# Changing a nanobody against PF1300

The target was UPF0248 protein PF1300 from Pyrococcus furiosus.

Target sequence: MRKGSVKEVLAKIKYDPRENEEDYFIIIEHRGSYGNVRKIPVSLIELGHGYFFVGETQIPYHRILKVVRKDGRVVWESRKRGLK

Starting nanobody, numbered sequentially: EVQLVESGGGLVQPGGSLRLSCAASGFSFGAVFDIGWVRRAPGKGEELVAYFDRYLDQTDYADSVKGRFTISADISKNTAYLQMNSLRVEDTAVYYCAKDWYYLERIFKHWGQGTLVTVSS

All structures and outcomes were computed, not measured in experiments.

## Trial 1: V32Y+F33Y+L104N

In CDR1, Val32 lay against target Phe25, Lys39, Val68 and Lys70, sharing a backbone hydrogen bond with Lys70, while Phe33 grazed Lys39. In CDR3, Leu104 touched target Val54 and Thr57.

The variant ranked far worse than its parent, the starting design, and could not be placed reliably. Tyr32 may have crowded its site, or Asn104 weakened a nonpolar contact.

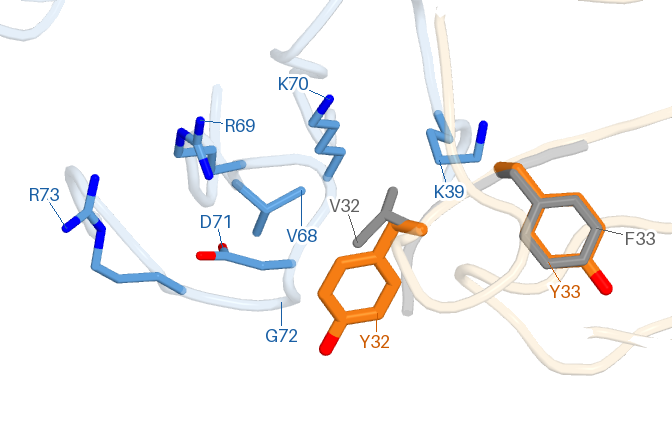
V32Y+F33Y overlaid on the parent's pose near target Lys39, Val68 and Lys70, with old side chains gray, new ones orange and target residues blue. Throughout, dashed lines are the polar contacts of just the one model drawn; a bond that most other predictions lack is treated as absent in the text.

## Trial 2: D53E+Y102G

Asp53 in CDR2 formed a salt bridge with target Lys39. Tyr102 in CDR3 touched target Leu44 and Val54 and hydrogen-bonded to the Gly55 backbone.

The pair was predicted to diminish binding sharply. No dependable binding geometry emerged, leaving the cause unexplained.

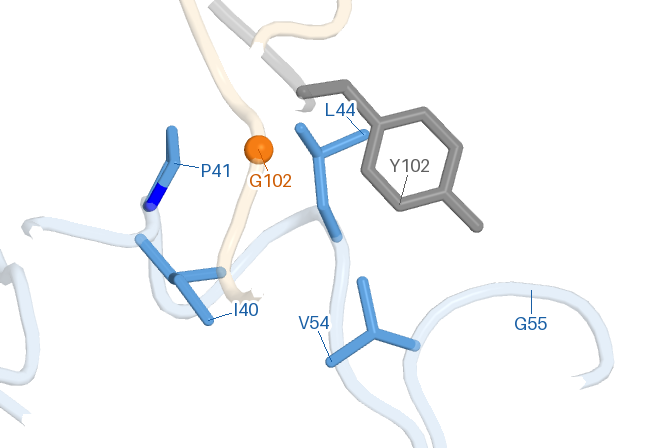
Y102G overlaid on the parent's pose near target Leu44, Val54 and Gly55.

## Trial 3: D34E+Y55D+L56M

Asp34 in CDR1 paired with target Lys39. In CDR2, Tyr55 touched target Ile27, Lys39 and Val68 and hydrogen-bonded to Lys66, while Leu56 lay along target Val37, Arg38 and Lys39.

A large predicted loss followed, with the nanobody's placement uncertain. Putting a carboxylate against hydrophobic Ile27 and Val68 was one plausible cost.

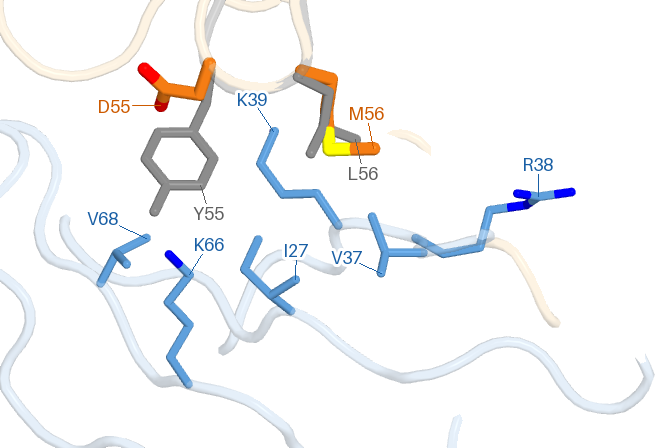
Y55D+L56M overlaid on the parent's pose near target Ile27, Val37 and Val68.

## Trial 4: A31P+D53E+Y103F

Ala31 in CDR1 touched target Asp71, Asp53 paired with target Lys39, and Tyr103 in CDR3 rested on target His30, Arg38 and Ile40.

This combination ranked better and became the parent. Pro31 kept its contact, Glu53 kept the salt bridge, and Phe103 additionally reached target Ile28, although binder Val32 lost its backbone hydrogen bond. Proline may have stiffened CDR1, but no single change could be credited.

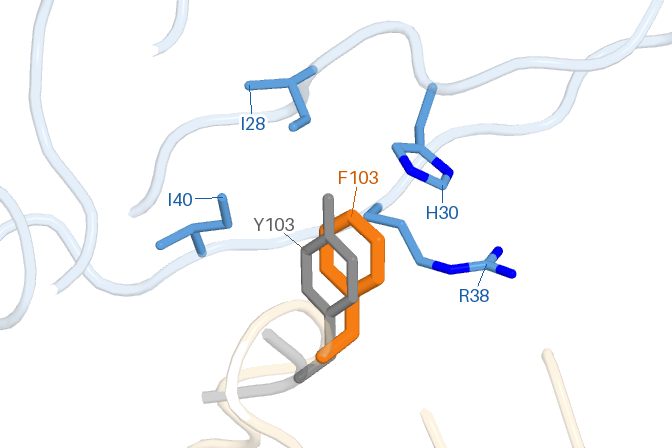
Y103F beside target Ile28, His30, Arg38 and Ile40.

## Trial 5: V32Y+Y55F+F103Q

Val32 occupied the site around target Phe25 and Val68, Tyr55 touched target Ile27 and Val68, and Phe103 covered target Ile28, His30, Arg38 and Ile40.

The variant ranked far worse and had no trustworthy pose. Bulk at position 32 was again a suspect, as was trading the ring at 103 for polar glutamine.

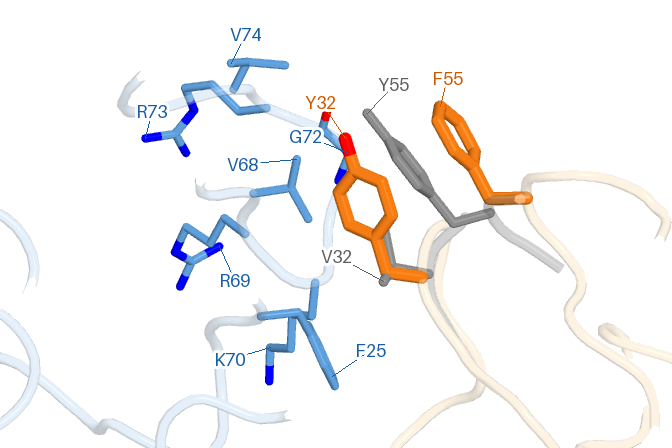
V32Y+Y55F overlaid on the parent's pose near target Phe25, Val68 and Lys70.

## Trial 6: F33R+E53Q+L104M

Phe33 only brushed target Lys39, the salt-bridge partner of binder Glu53. Leu104 touched target Thr57 and Ile59.

The predicted loss was large, and the new contacts were unresolved. Removing a negative charge while adding a positive one probably made the binder less hospitable to Lys39.

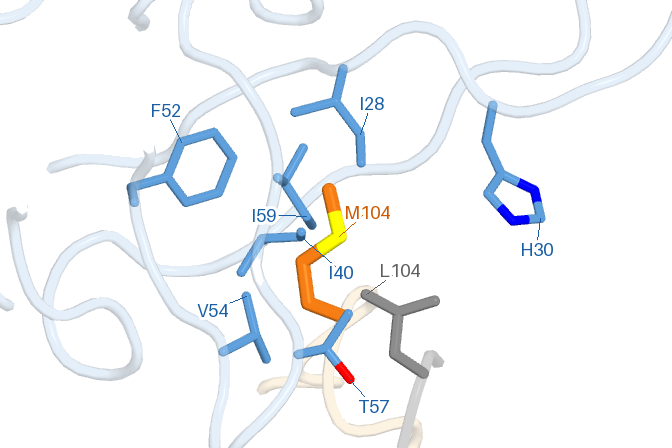
L104M overlaid on the parent's pose near target Val54, Thr57 and Ile59.

## Trial 7: V32A+Q58R

Val32 contacted target Phe25, Lys39, Val68 and Lys70. Gln58 in CDR2 hydrogen-bonded to the backbone of target Val37.

These changes were predicted to diminish binding greatly, and no convincing complex emerged. Alanine may have underfilled the valine's site, or arginine may have been repelled by target Arg38.

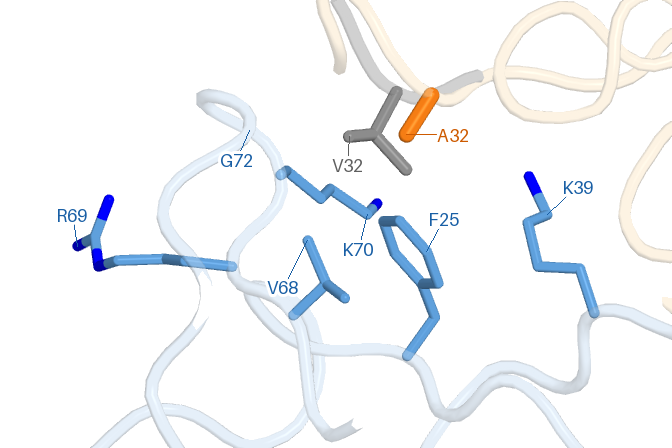
V32A beside target Phe25, Lys39, Val68 and Lys70.

## Trial 8: F103Y+L104I

Phe103 lay on target Ile28, His30, Arg38 and Ile40, and neighboring Leu104 on target Thr57 and Ile59.

The ranking was essentially unchanged, so the parent stayed. Ile104 kept the leucine's partners. Tyr103 hydrogen-bonded to His30 but gave up Ile28 and Ile40, and binder Leu56 lost contact with target Lys39. The added bond may have offset the lost packing.

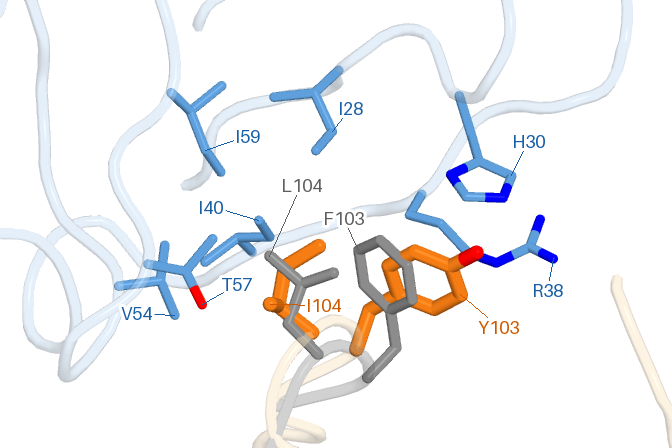
F103Y+L104I beside target His30, Arg38, Thr57 and Ile59.

## Trial 9: Y102R+K109A

Tyr102 touched target Leu44 and Val54. Lys109, also in CDR3, formed a salt bridge with target Glu22, hydrogen-bonded to Ser43 and leaned on Leu44.

The pair ranked far worse, without a reliable pose. Alanine could supply neither of the lysine's polar interactions, and arginine may have suited the hydrophobic patch poorly.

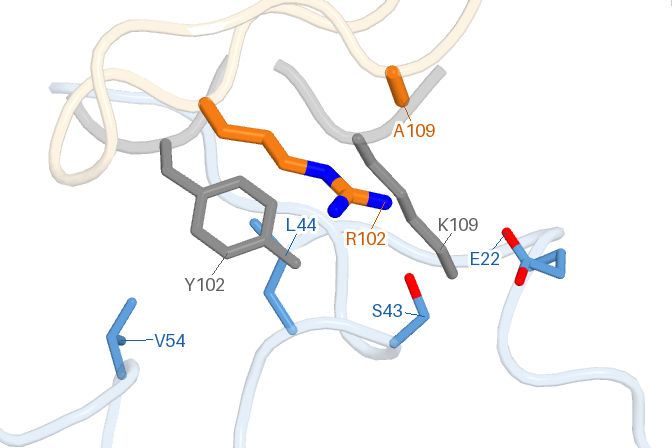
Y102R+K109A beside target Glu22, Ser43, Leu44 and Val54.

## Trial 10: Y102G

This change removed the binder ring that rested on target Leu44 and Val54.

It was predicted to boost binding and was carried forward. Gly102 only skimmed target Ile40, Leu44 and Val54, so contacts did not explain the gain; perhaps glycine let CDR3 settle more comfortably. The new parent held both changes from trial 2, now alongside Pro31 and Phe103, suggesting that their effect depended on the surrounding sequence.

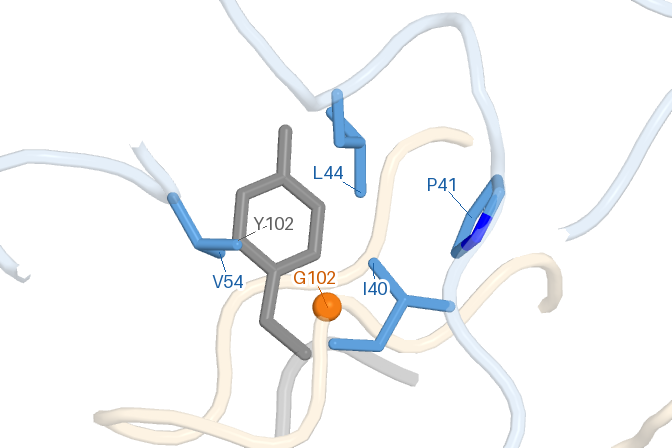
Y102G beside target Ile40, Pro41, Leu44 and Val54.

## Trial 11: W101Y+E105L

In CDR3, Trp101 made glancing contact with target Lys39, Ile40, Pro41 and Leu44, while Glu105 had no consistent partner.

The result was a predicted gain, and this variant became the parent. Tyr101 remained peripheral, whereas Leu105 settled against target Leu44 and Val54; binder Lys109 lost some contact with target Ser43. Covering that hydrophobic patch was the likeliest benefit, although the two changes arrived together.

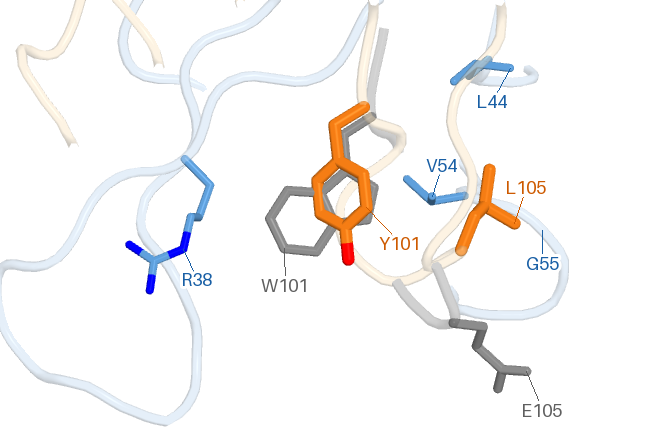
W101Y+E105L beside target Arg38, Leu44, Val54 and Gly55.

## Trial 12: D34I

Asp34 sat against target Lys39 and formed a salt bridge with it.

On its own, this change caused a large predicted loss and left the pose uncertain. Isoleucine could not pair with the lysine's charge, and binder Glu53 apparently could not compensate.

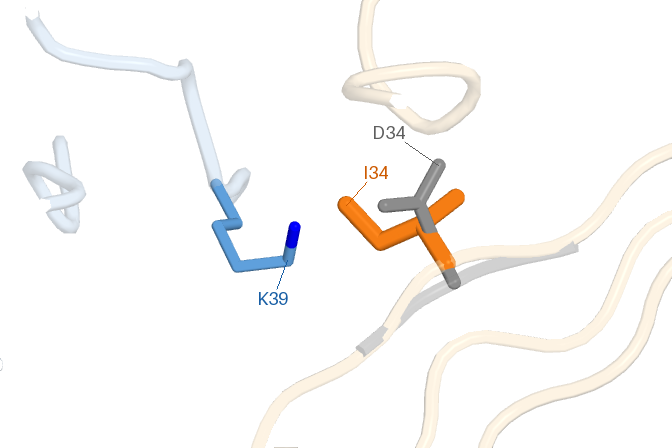
D34I overlaid on the parent's pose near target Lys39.

## Trial 13: V32I+L56Q+K109L

Val32 sat by target Phe25 and Val68, its backbone bond to Lys70 restored in this parent. Leu56 touched target Ile27 and Val37 through Lys39, and Lys109 engaged target Glu22, Ser43 and Leu44.

The variant ranked far worse and gave no dependable contacts. Possible costs included losing the Glu22 salt bridge, making position 56 polar and enlarging position 32.

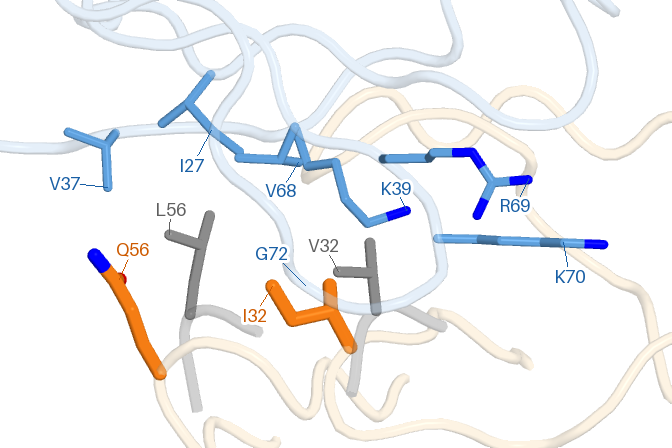
V32I+L56Q overlaid on the parent's pose near target Ile27, Val37, Lys39 and Val68.

## Trial 14: V32P+Q58W+D100Y

Val32 and Gln58 hydrogen-bonded to the target backbone at Lys70 and Val37, respectively. Asp100 in CDR3 lay near the similarly charged target Glu22.

Together the changes were predicted to diminish binding severely, with no clear pose. Proline lacks a backbone amide hydrogen and may have disrupted the Lys70 pairing, outweighing any relief of charge repulsion.

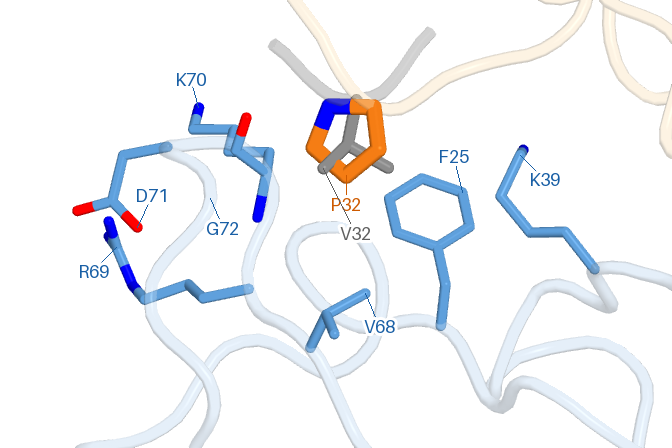
V32P overlaid on the parent's pose near target Phe25, Val68 and Lys70.

## Trial 15: L105V

Leu105, shortened here to valine, rested on target Leu44 and Val54.

The variant ranked far worse. Val105 made no lasting contact, and binder Lys109 lost its bonds to target Glu22 and Ser43. Binder Gln58 shifted from target Val37 to Tyr34, and Asp100 gained a salt bridge with target Arg38. Leucine's reach probably helped hold the wider interface in position.

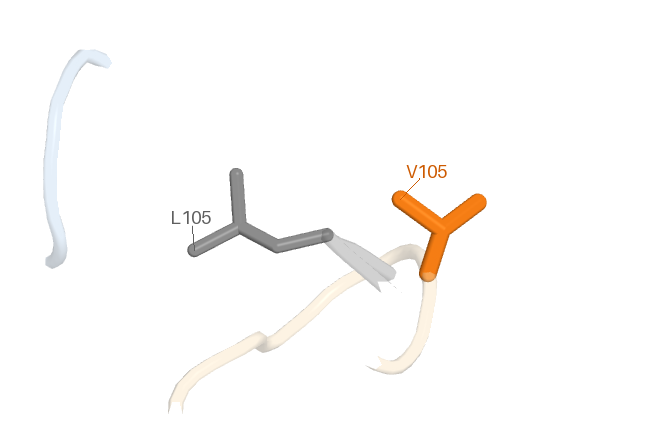
L105V, with the parent overlaid on the new pose.

## Trial 16: F103Y

Phe103 touched target His30, Arg38 and Ile40.

Adding the hydroxyl brought no clear predicted gain or loss, and the parent was retained. Tyr103 kept His30 and Arg38 but not Ile40. Either ring seemed adequate, suggesting that Y103F alone had not driven the gain in trial 4.

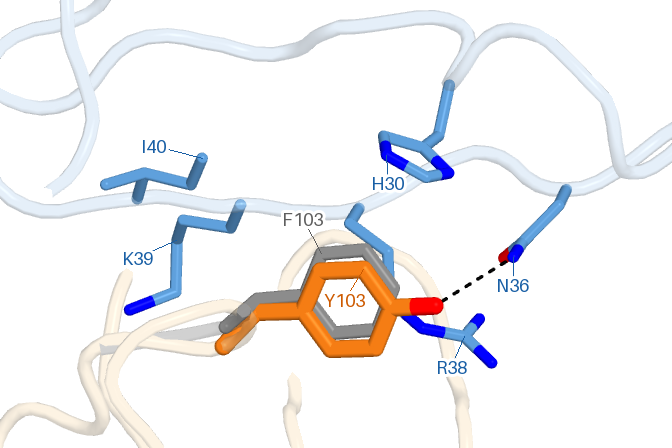
F103Y beside target His30, Arg38 and Ile40.

## The final design and what the target favored

The best design carried A31P+D53E+W101Y+Y102G+Y103F+E105L. It ranked far better than the start, with moderate confidence in its predicted interface.

Final sequence: EVQLVESGGGLVQPGGSLRLSCAASGFSFGPVFDIGWVRRAPGKGEELVAYFERYLDQTDYADSVKGRFTISADISKNTAYLQMNSLRVEDTAVYYCAKDYGFLLRIFKHWGQGTLVTVSS

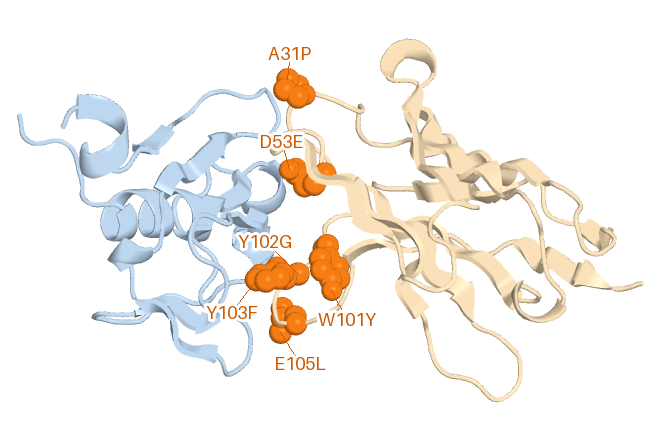
The final complex, with the target pale blue, the binder pale orange and side chains differing from the start as orange spheres.

The predictions favored acidic binder residues at 34 and 53 around target Lys39, and a leucine at 105 reaching target Leu44 and Val54. Single changes supported Asp34 and Leu105 most directly. They also favored glycine over tyrosine at 102, in the later sequence context, and allowed either phenylalanine or tyrosine at 103 against target His30 and Arg38.

Evidence elsewhere came from contacts and combined changes. It favored keeping binder Val32 by target Phe25 and Val68, Tyr55 and Leu56 over target Ile27, Gln58 bonded to the target backbone, leucine or isoleucine at 104, and Lys109 paired with target Glu22. The predictions argued against removing the salt-bridging charges, shortening Leu105, reshaping Val32 or putting strongly polar side chains on the hydrophobic contacts.